The starting design is an antibody Fv modelled against a mostly helical surface of HTH-type transcriptional repressor of iron proteins A, from Pseudomonadota. All structures and binding outcomes here come from prediction, not measurement.

Target: MENLHLPVSQDARIRQLMEQMLAEPANKRTQAQWAQHIGMSTRSLSRTLQQQLGMSFGHWRRQLHVMLALQRLTQGVSVQSVALDLGYESASGFVTMFRKAVGKPPARYLAEKAAGGPLPSAPIAM

Starting design: VH: QVQLVQSGGEVKKPGASVKVSCKASGYTFIAGFDSWVRQAPGQGLEWMGWIHSIVTWQKYAQKVQGRVSMTIDTHTSTANMELRSLRSDDTAVYYCAKKIRFSNSGGGRLYMLVWGQGTTVTVSS VL: DVVMTQSPLSLPVTLGQPASISCRSSQSLDSPYFYDSPSWFQQRPGQSPRRLIYKDSNRSSGVPDRFSGSGSGTDFTLKISRVEAEDVGVYYCMQFLSMILTFGGGTKVEIK

Binder residues carry H: (heavy chain) or L: (light chain), and target residues have no prefix. Numbering is sequential along each chain.

CDR-H2 supplies much of the hydrophobic contact. H:Trp57 lies against Leu6, Val8, Met18, Leu22 and Trp60, H:His52 and H:Val55 meet Leu22, and H:Ile54 rests on Met67, Leu68 and Gln71. Salt bridges join H:Lys59 to Glu19 and H:Arg101 to Asp85, while CDR-L1 covers the polar stretch around Glu24, Asn27 and Arg29. Each trial modifies the parent, the best design so far.

H:Trp50→Lys/H:Arg109→Phe appears to impair predicted binding severely. H:Lys50 forms a salt bridge with Glu19, where the tryptophan packed, and H:Phe109 settles onto Leu84 and Asp85, which the arginine only grazed. These contacts look reasonable, but they may not repay the loss of a broad aromatic ring.

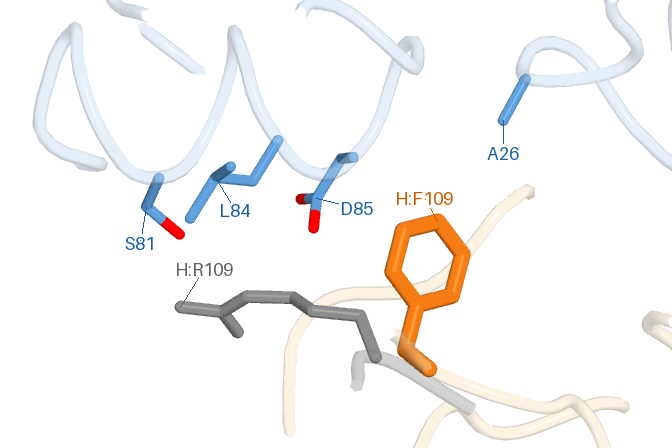
H:Arg109→Phe, with the old side chain gray, the new one orange, and target residues including Leu84 and Asp85 blue. In every panel, a dashed line is a polar contact in that particular model; the text follows the consensus of the predictions, so the two can differ.

If we introduce H:Ile54→Ser/H:Tyr111→Lys, we can expect much looser binding. The variant cannot be placed reliably on the target. Serine probably gives up the isoleucine's packing on Met67 and Leu68, though replacing H:Tyr111, which skims Glu24, Pro25 and Asp85, may also matter.

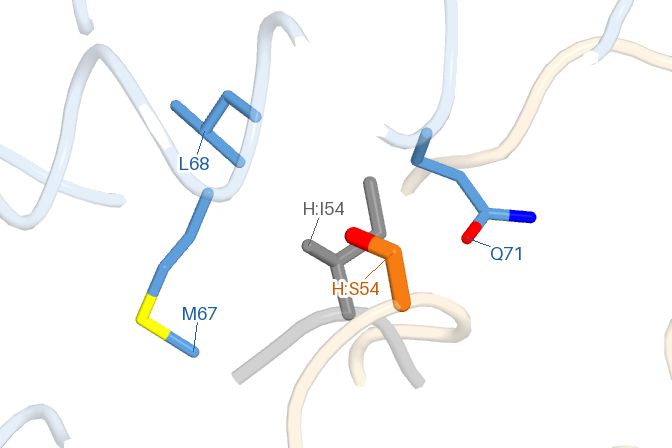
H:Ile54→Ser near Met67, Leu68 and Gln71, with the variant laid onto the parent's pose.

In the H:His52→Met/H:Val55→Lys variant, the modelled bond with the target is far weaker than in the parent. Both original residues touch Leu22, and no dependable pose emerges without them. A lysine's charge plausibly suits this hydrophobic spot poorly.

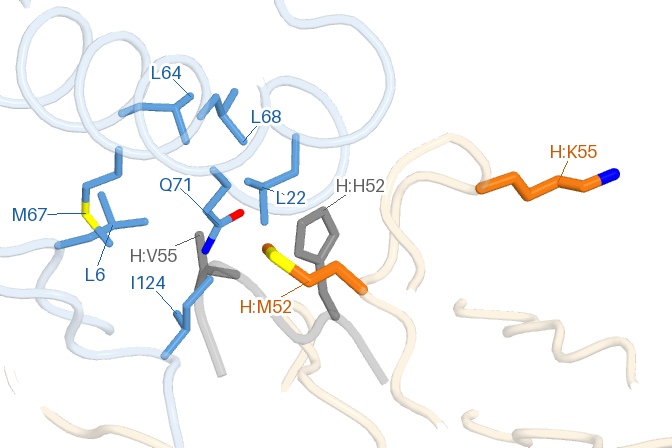
H:His52→Met/H:Val55→Lys, shown with Leu6, Leu22, Leu64 and Met67.

With H:Ile30→Thr/L:Leu97→Phe, the computed association seems to deteriorate sharply. In the parent, H:Ile30 only brushes Arg72 and Gln75, as L:Leu97 does Gln20. The variant's placement is uncertain, and such light contacts do not explain the drop.

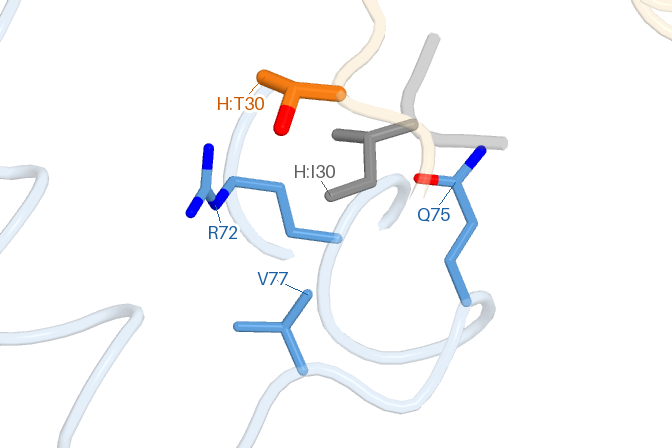
H:Ile30→Thr beside Arg72, Gln75 and Val77.

H:Thr28→Asp/H:Ile54→Tyr is predicted to impair binding. H:Asp28 loses the threonine's faint touch on Gln75. H:Tyr54 keeps Met67 and Gln71 and adds a hydrogen bond to the Met67 backbone, but leaves Leu68, suggesting that a compact aliphatic group fits better.

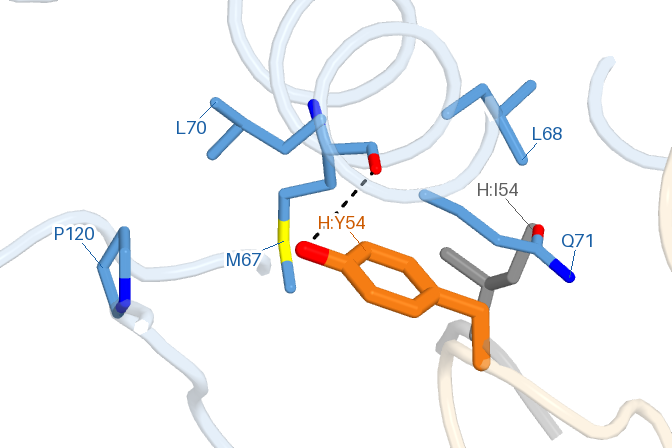
H:Ile54→Tyr with Met67, Leu68 and Gln71.

If we introduce H:Trp57→Ile/H:Arg109→Trp, predicted binding stays about level. H:Ile57 retains only Val8 from the tryptophan's patch, while H:Trp109 lies against Asp85. The binder shifts, letting the H:Gln58 backbone hydrogen-bond to Arg15 and L:Tyr33 reach Glu24, which may compensate. The parent is kept.

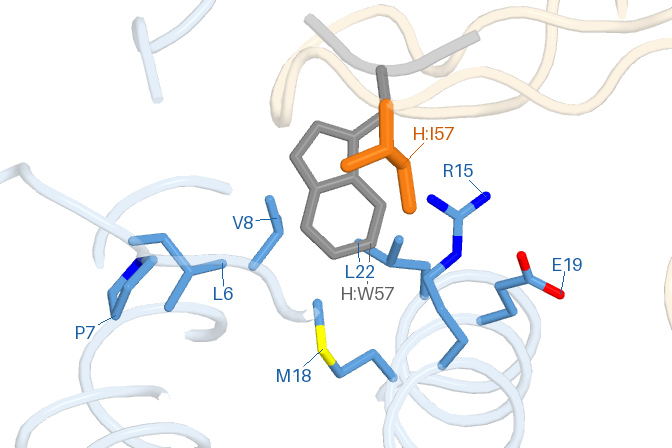
H:Trp57→Ile, shown with Leu6, Val8, Met18 and Leu22.

In the L:Tyr33→Arg/L:Leu97→Tyr variant, computed binding is weaker than in the parent. The pose moves, and L:Arg33 trades the tyrosine's packing on Asn27 and Arg29 for contact with His37 and a hydrogen bond from its backbone to Gln20. L:Tyr97 hydrogen-bonds to Gln16. The new bonds apparently do not make up for the lost ring.

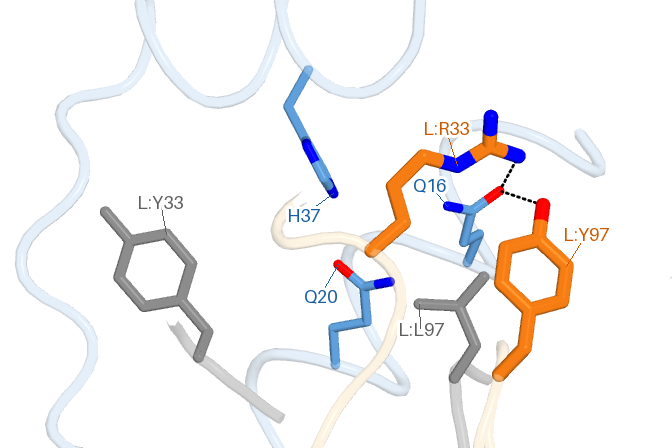
L:Tyr33→Arg/L:Leu97→Tyr near Gln16, Gln20 and His37, with the parent laid onto the new pose.

With H:Phe33→Trp/H:Ile54→Val, the modelled association seems to improve. The smaller valine preserves packing on Met67, Leu68 and Gln71, and neither H:Phe33 nor H:Trp33 holds a steady target contact. The H:Ile30 backbone gains hydrogen bonds to Gln71 and Gln75, and L:Tyr33 adds Glu24, so the benefit may lie in how the loops settle. This variant becomes the parent.

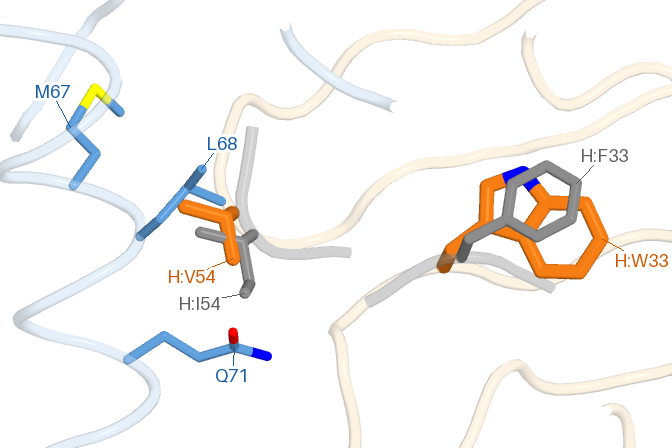
H:Phe33→Trp/H:Ile54→Val, shown with Met67, Leu68 and Gln71.

H:Lys59→Arg/L:Tyr33→Leu appears to weaken predicted binding greatly. H:Arg59 keeps the Glu19 salt bridge but comes close to Arg15, where repulsion is likely. L:Leu33 makes only glancing contacts in place of the tyrosine's packing on Glu24 and Asn27. The pose shifts, and hydrogen bonds to Gln75 and the Leu6 backbone disappear.

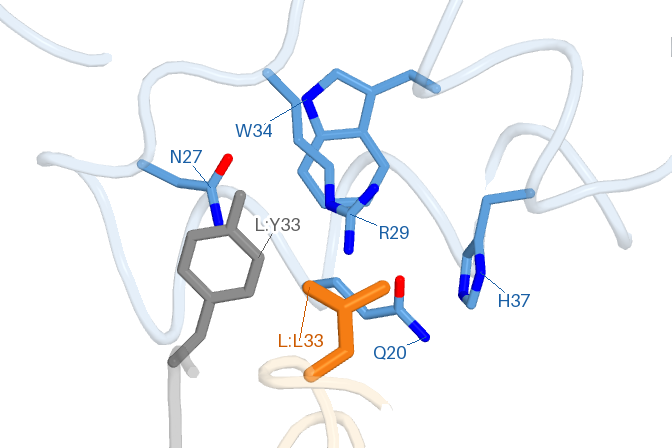
L:Tyr33→Leu near Gln20, Asn27, Arg29 and His37, with the parent laid onto the new pose.

If we introduce H:His52→Lys/H:Arg109→Asn, the prediction is much looser binding, with no trustworthy pose. In the parent, H:His52 meets Leu22, and H:Arg109 lies on Leu84 and Asp85 and hydrogen-bonds to the Leu84 backbone. Losing the histidine's fit, the arginine's reach or both could be responsible.

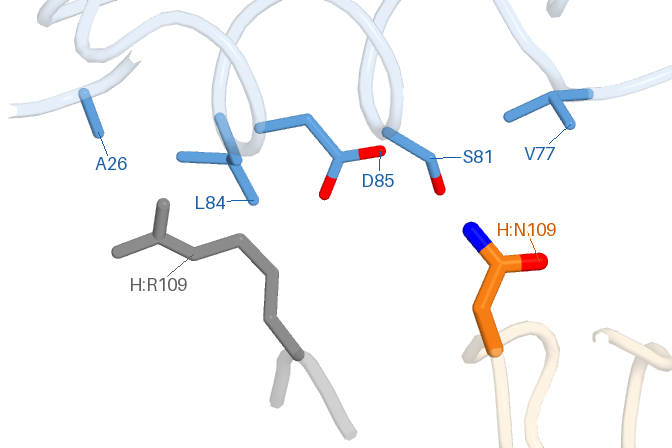
H:Arg109→Asn near Ser81, Leu84 and Asp85, with the variant laid onto the parent's pose.

In the H:Trp57→Phe/H:Arg109→Ile variant, the predicted bond is far weaker than in the parent. H:Phe57 keeps Val8, Met18 and Leu22 but exchanges Leu6 and Trp60 for Arg15 and Glu19 as the binder moves. H:Ile109 still touches Leu84 and Asp85. Neither new side chain can donate the former hydrogen bonds to the Leu6 and Leu84 backbones, which may contribute, although an earlier replacement of both residues is tolerated.

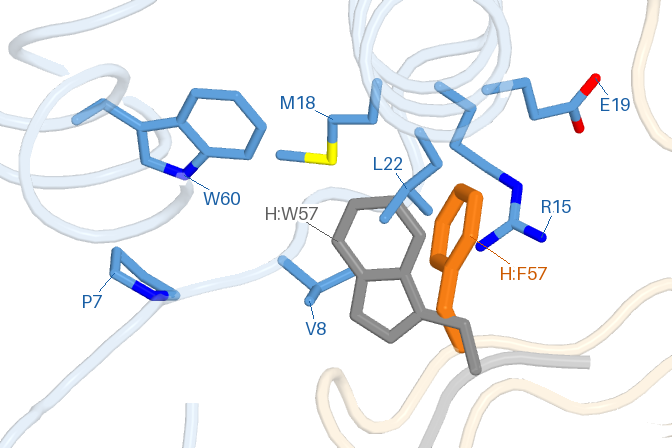
H:Trp57→Phe with Val8, Arg15, Met18, Leu22 and Trp60.

With H:Ala31→Asn/L:Ser31→Asp, the computed association seems to strengthen. Where the serine only skimmed Glu24, L:Asp31 forms a salt bridge with Arg29, a plausible source of the gain. H:Asn31 loses the alanine's slight contact with Gln71 and Arg72. A shift brings H:Trp33 onto Leu22 and Ala23 and moves L:Tyr33 from Glu24 to Arg29, at the cost of hydrogen bonds to Gln71 and Leu6. Both mutations are carried forward.

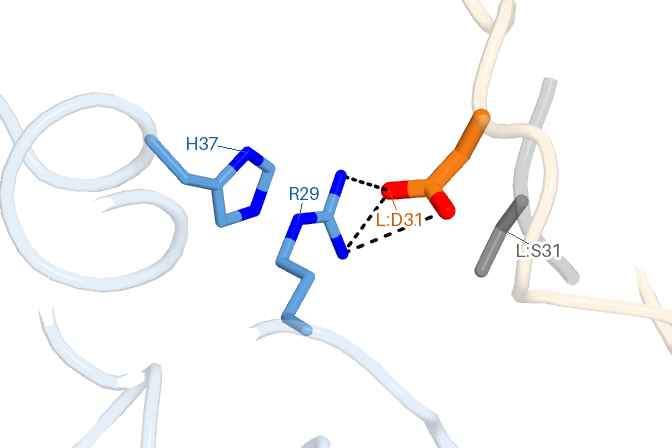
L:Ser31→Asp near Arg29 and His37, with the earlier binder laid onto the new pose.

H:Phe29→Ala/L:Tyr33→Asp is expected to impair binding heavily. Alanine loses the phenylalanine's contact with Val77, and L:Asp33 offers a hydrogen bond to Asn27 instead of packing along Asn27, Lys28 and Arg29. The binder moves and H:Trp33 leaves Leu22 and Ala23, suggesting that one or both lost rings help hold the pose.

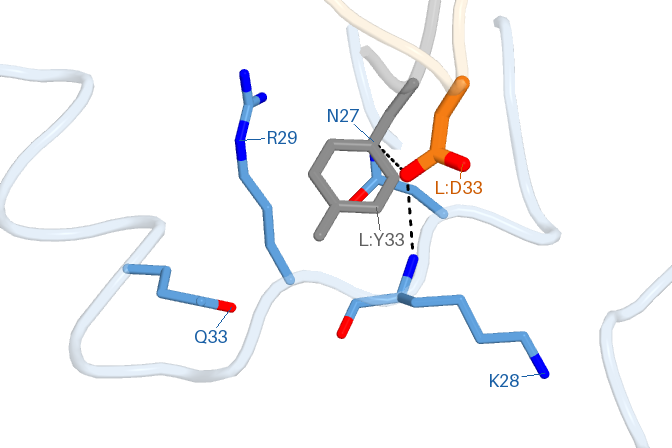
L:Tyr33→Asp beside Asn27, Lys28 and Arg29.

If we introduce H:Phe102→His/L:Pro32→Glu/L:Phe34→Tyr, we see tighter predicted binding. L:Tyr34 stays on Ala23 and Glu24 but releases Gln20, and neither H:His102 nor L:Glu32 touches the target consistently. Elsewhere, H:Phe29 adds Gln75 and Gly76, the H:Ile30 backbone regains its bond to Gln71, and H:Arg101 loses packing on Asp85. The benefit seems indirect and cannot be assigned to one mutation. All three are kept.

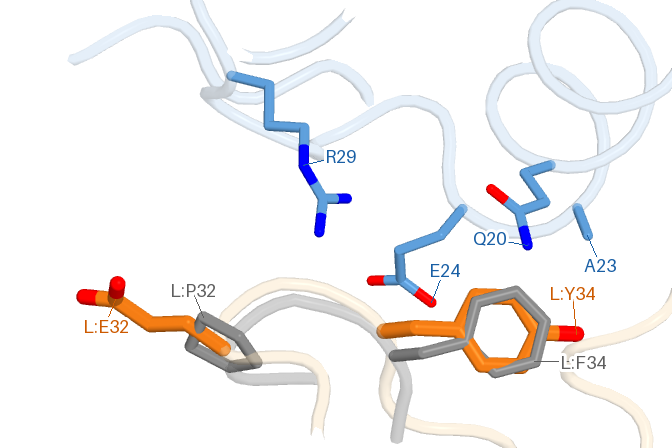
L:Pro32→Glu/L:Phe34→Tyr with Gln20, Ala23, Glu24 and Arg29.

In the H:Val54→Ile/L:Met99→Phe variant, modelled binding is much weaker than in the parent. H:Ile54 loses Met67, and L:Phe99 sits on Ala23 rather than Glu19 and Gln20. In the shifted pose, H:Phe29 comes away from Gln75, Gly76 and Val77. Isoleucine fits in the starting design, so the rigid new ring may be the greater problem, but no variant tests it alone.

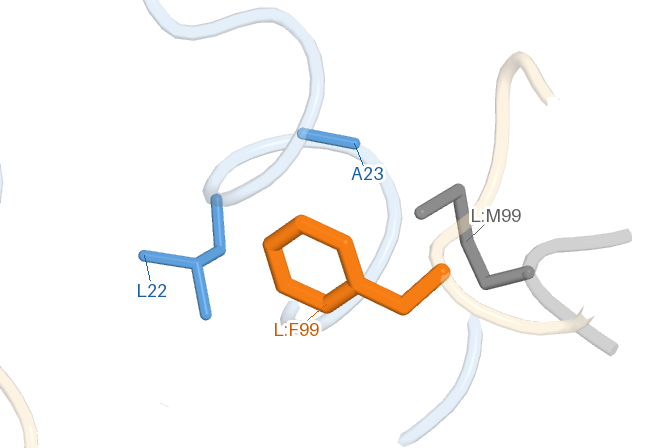
L:Met99→Phe near Leu22 and Ala23, with the parent laid onto the new pose.

The best design carries H:Ala31→Asn/H:Phe33→Trp/H:Ile54→Val/H:Phe102→His and L:Ser31→Asp/L:Pro32→Glu/L:Phe34→Tyr. It is predicted to bind far better than the start, with a confidently modelled interface.

Final design: VH: QVQLVQSGGEVKKPGASVKVSCKASGYTFINGWDSWVRQAPGQGLEWMGWIHSVVTWQKYAQKVQGRVSMTIDTHTSTANMELRSLRSDDTAVYYCAKKIRHSNSGGGRLYMLVWGQGTTVTVSS VL: DVVMTQSPLSLPVTLGQPASISCRSSQSLDDEYYYDSPSWFQQRPGQSPRRLIYKDSNRSSGVPDRFSGSGSGTDFTLKISRVEAEDVGVYYCMQFLSMILTFGGGTKVEIK

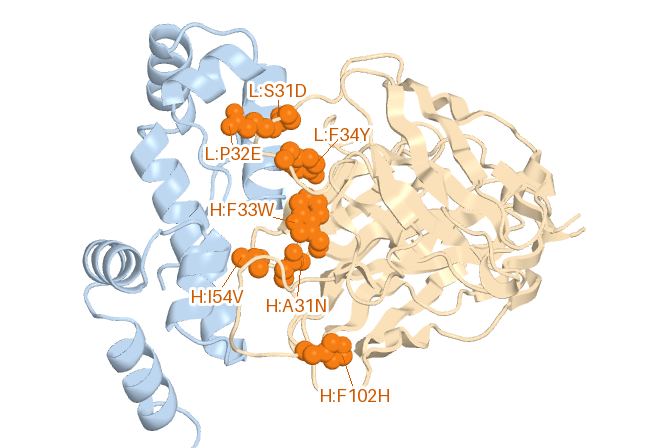
The final complex, with the target pale blue, the binder pale orange and the side chains that differ from the start as orange spheres.

Because mutations always come in groups here, preferences at single positions are inferences. The predictions favor an uncharged cover over Leu22, made of H:Trp33, H:His52, H:Val55 and H:Trp57, and a compact aliphatic residue such as H:Val54 on Met67 and Leu68. Around these they favor aromatic rings: H:Phe29 on Gln75 to Val77, H:Trp50 on Glu19, L:Tyr33 on Asn27 to Arg29, and L:Tyr34 on Ala23 and Glu24. Hydrogen bonds from the H:Ile30 backbone and CDR-H3 add to the site, as do matched charges: L:Asp31 with Arg29, H:Lys59 with Glu19, H:Arg101 with Asp85 and H:Arg109 with Glu24. The predictions disfavor lysine beside Leu22, positive charge crowding Arg15, a polar or bulky replacement for H:Val54, and giving up the ring of L:Tyr33, even in exchange for a hydrogen bond.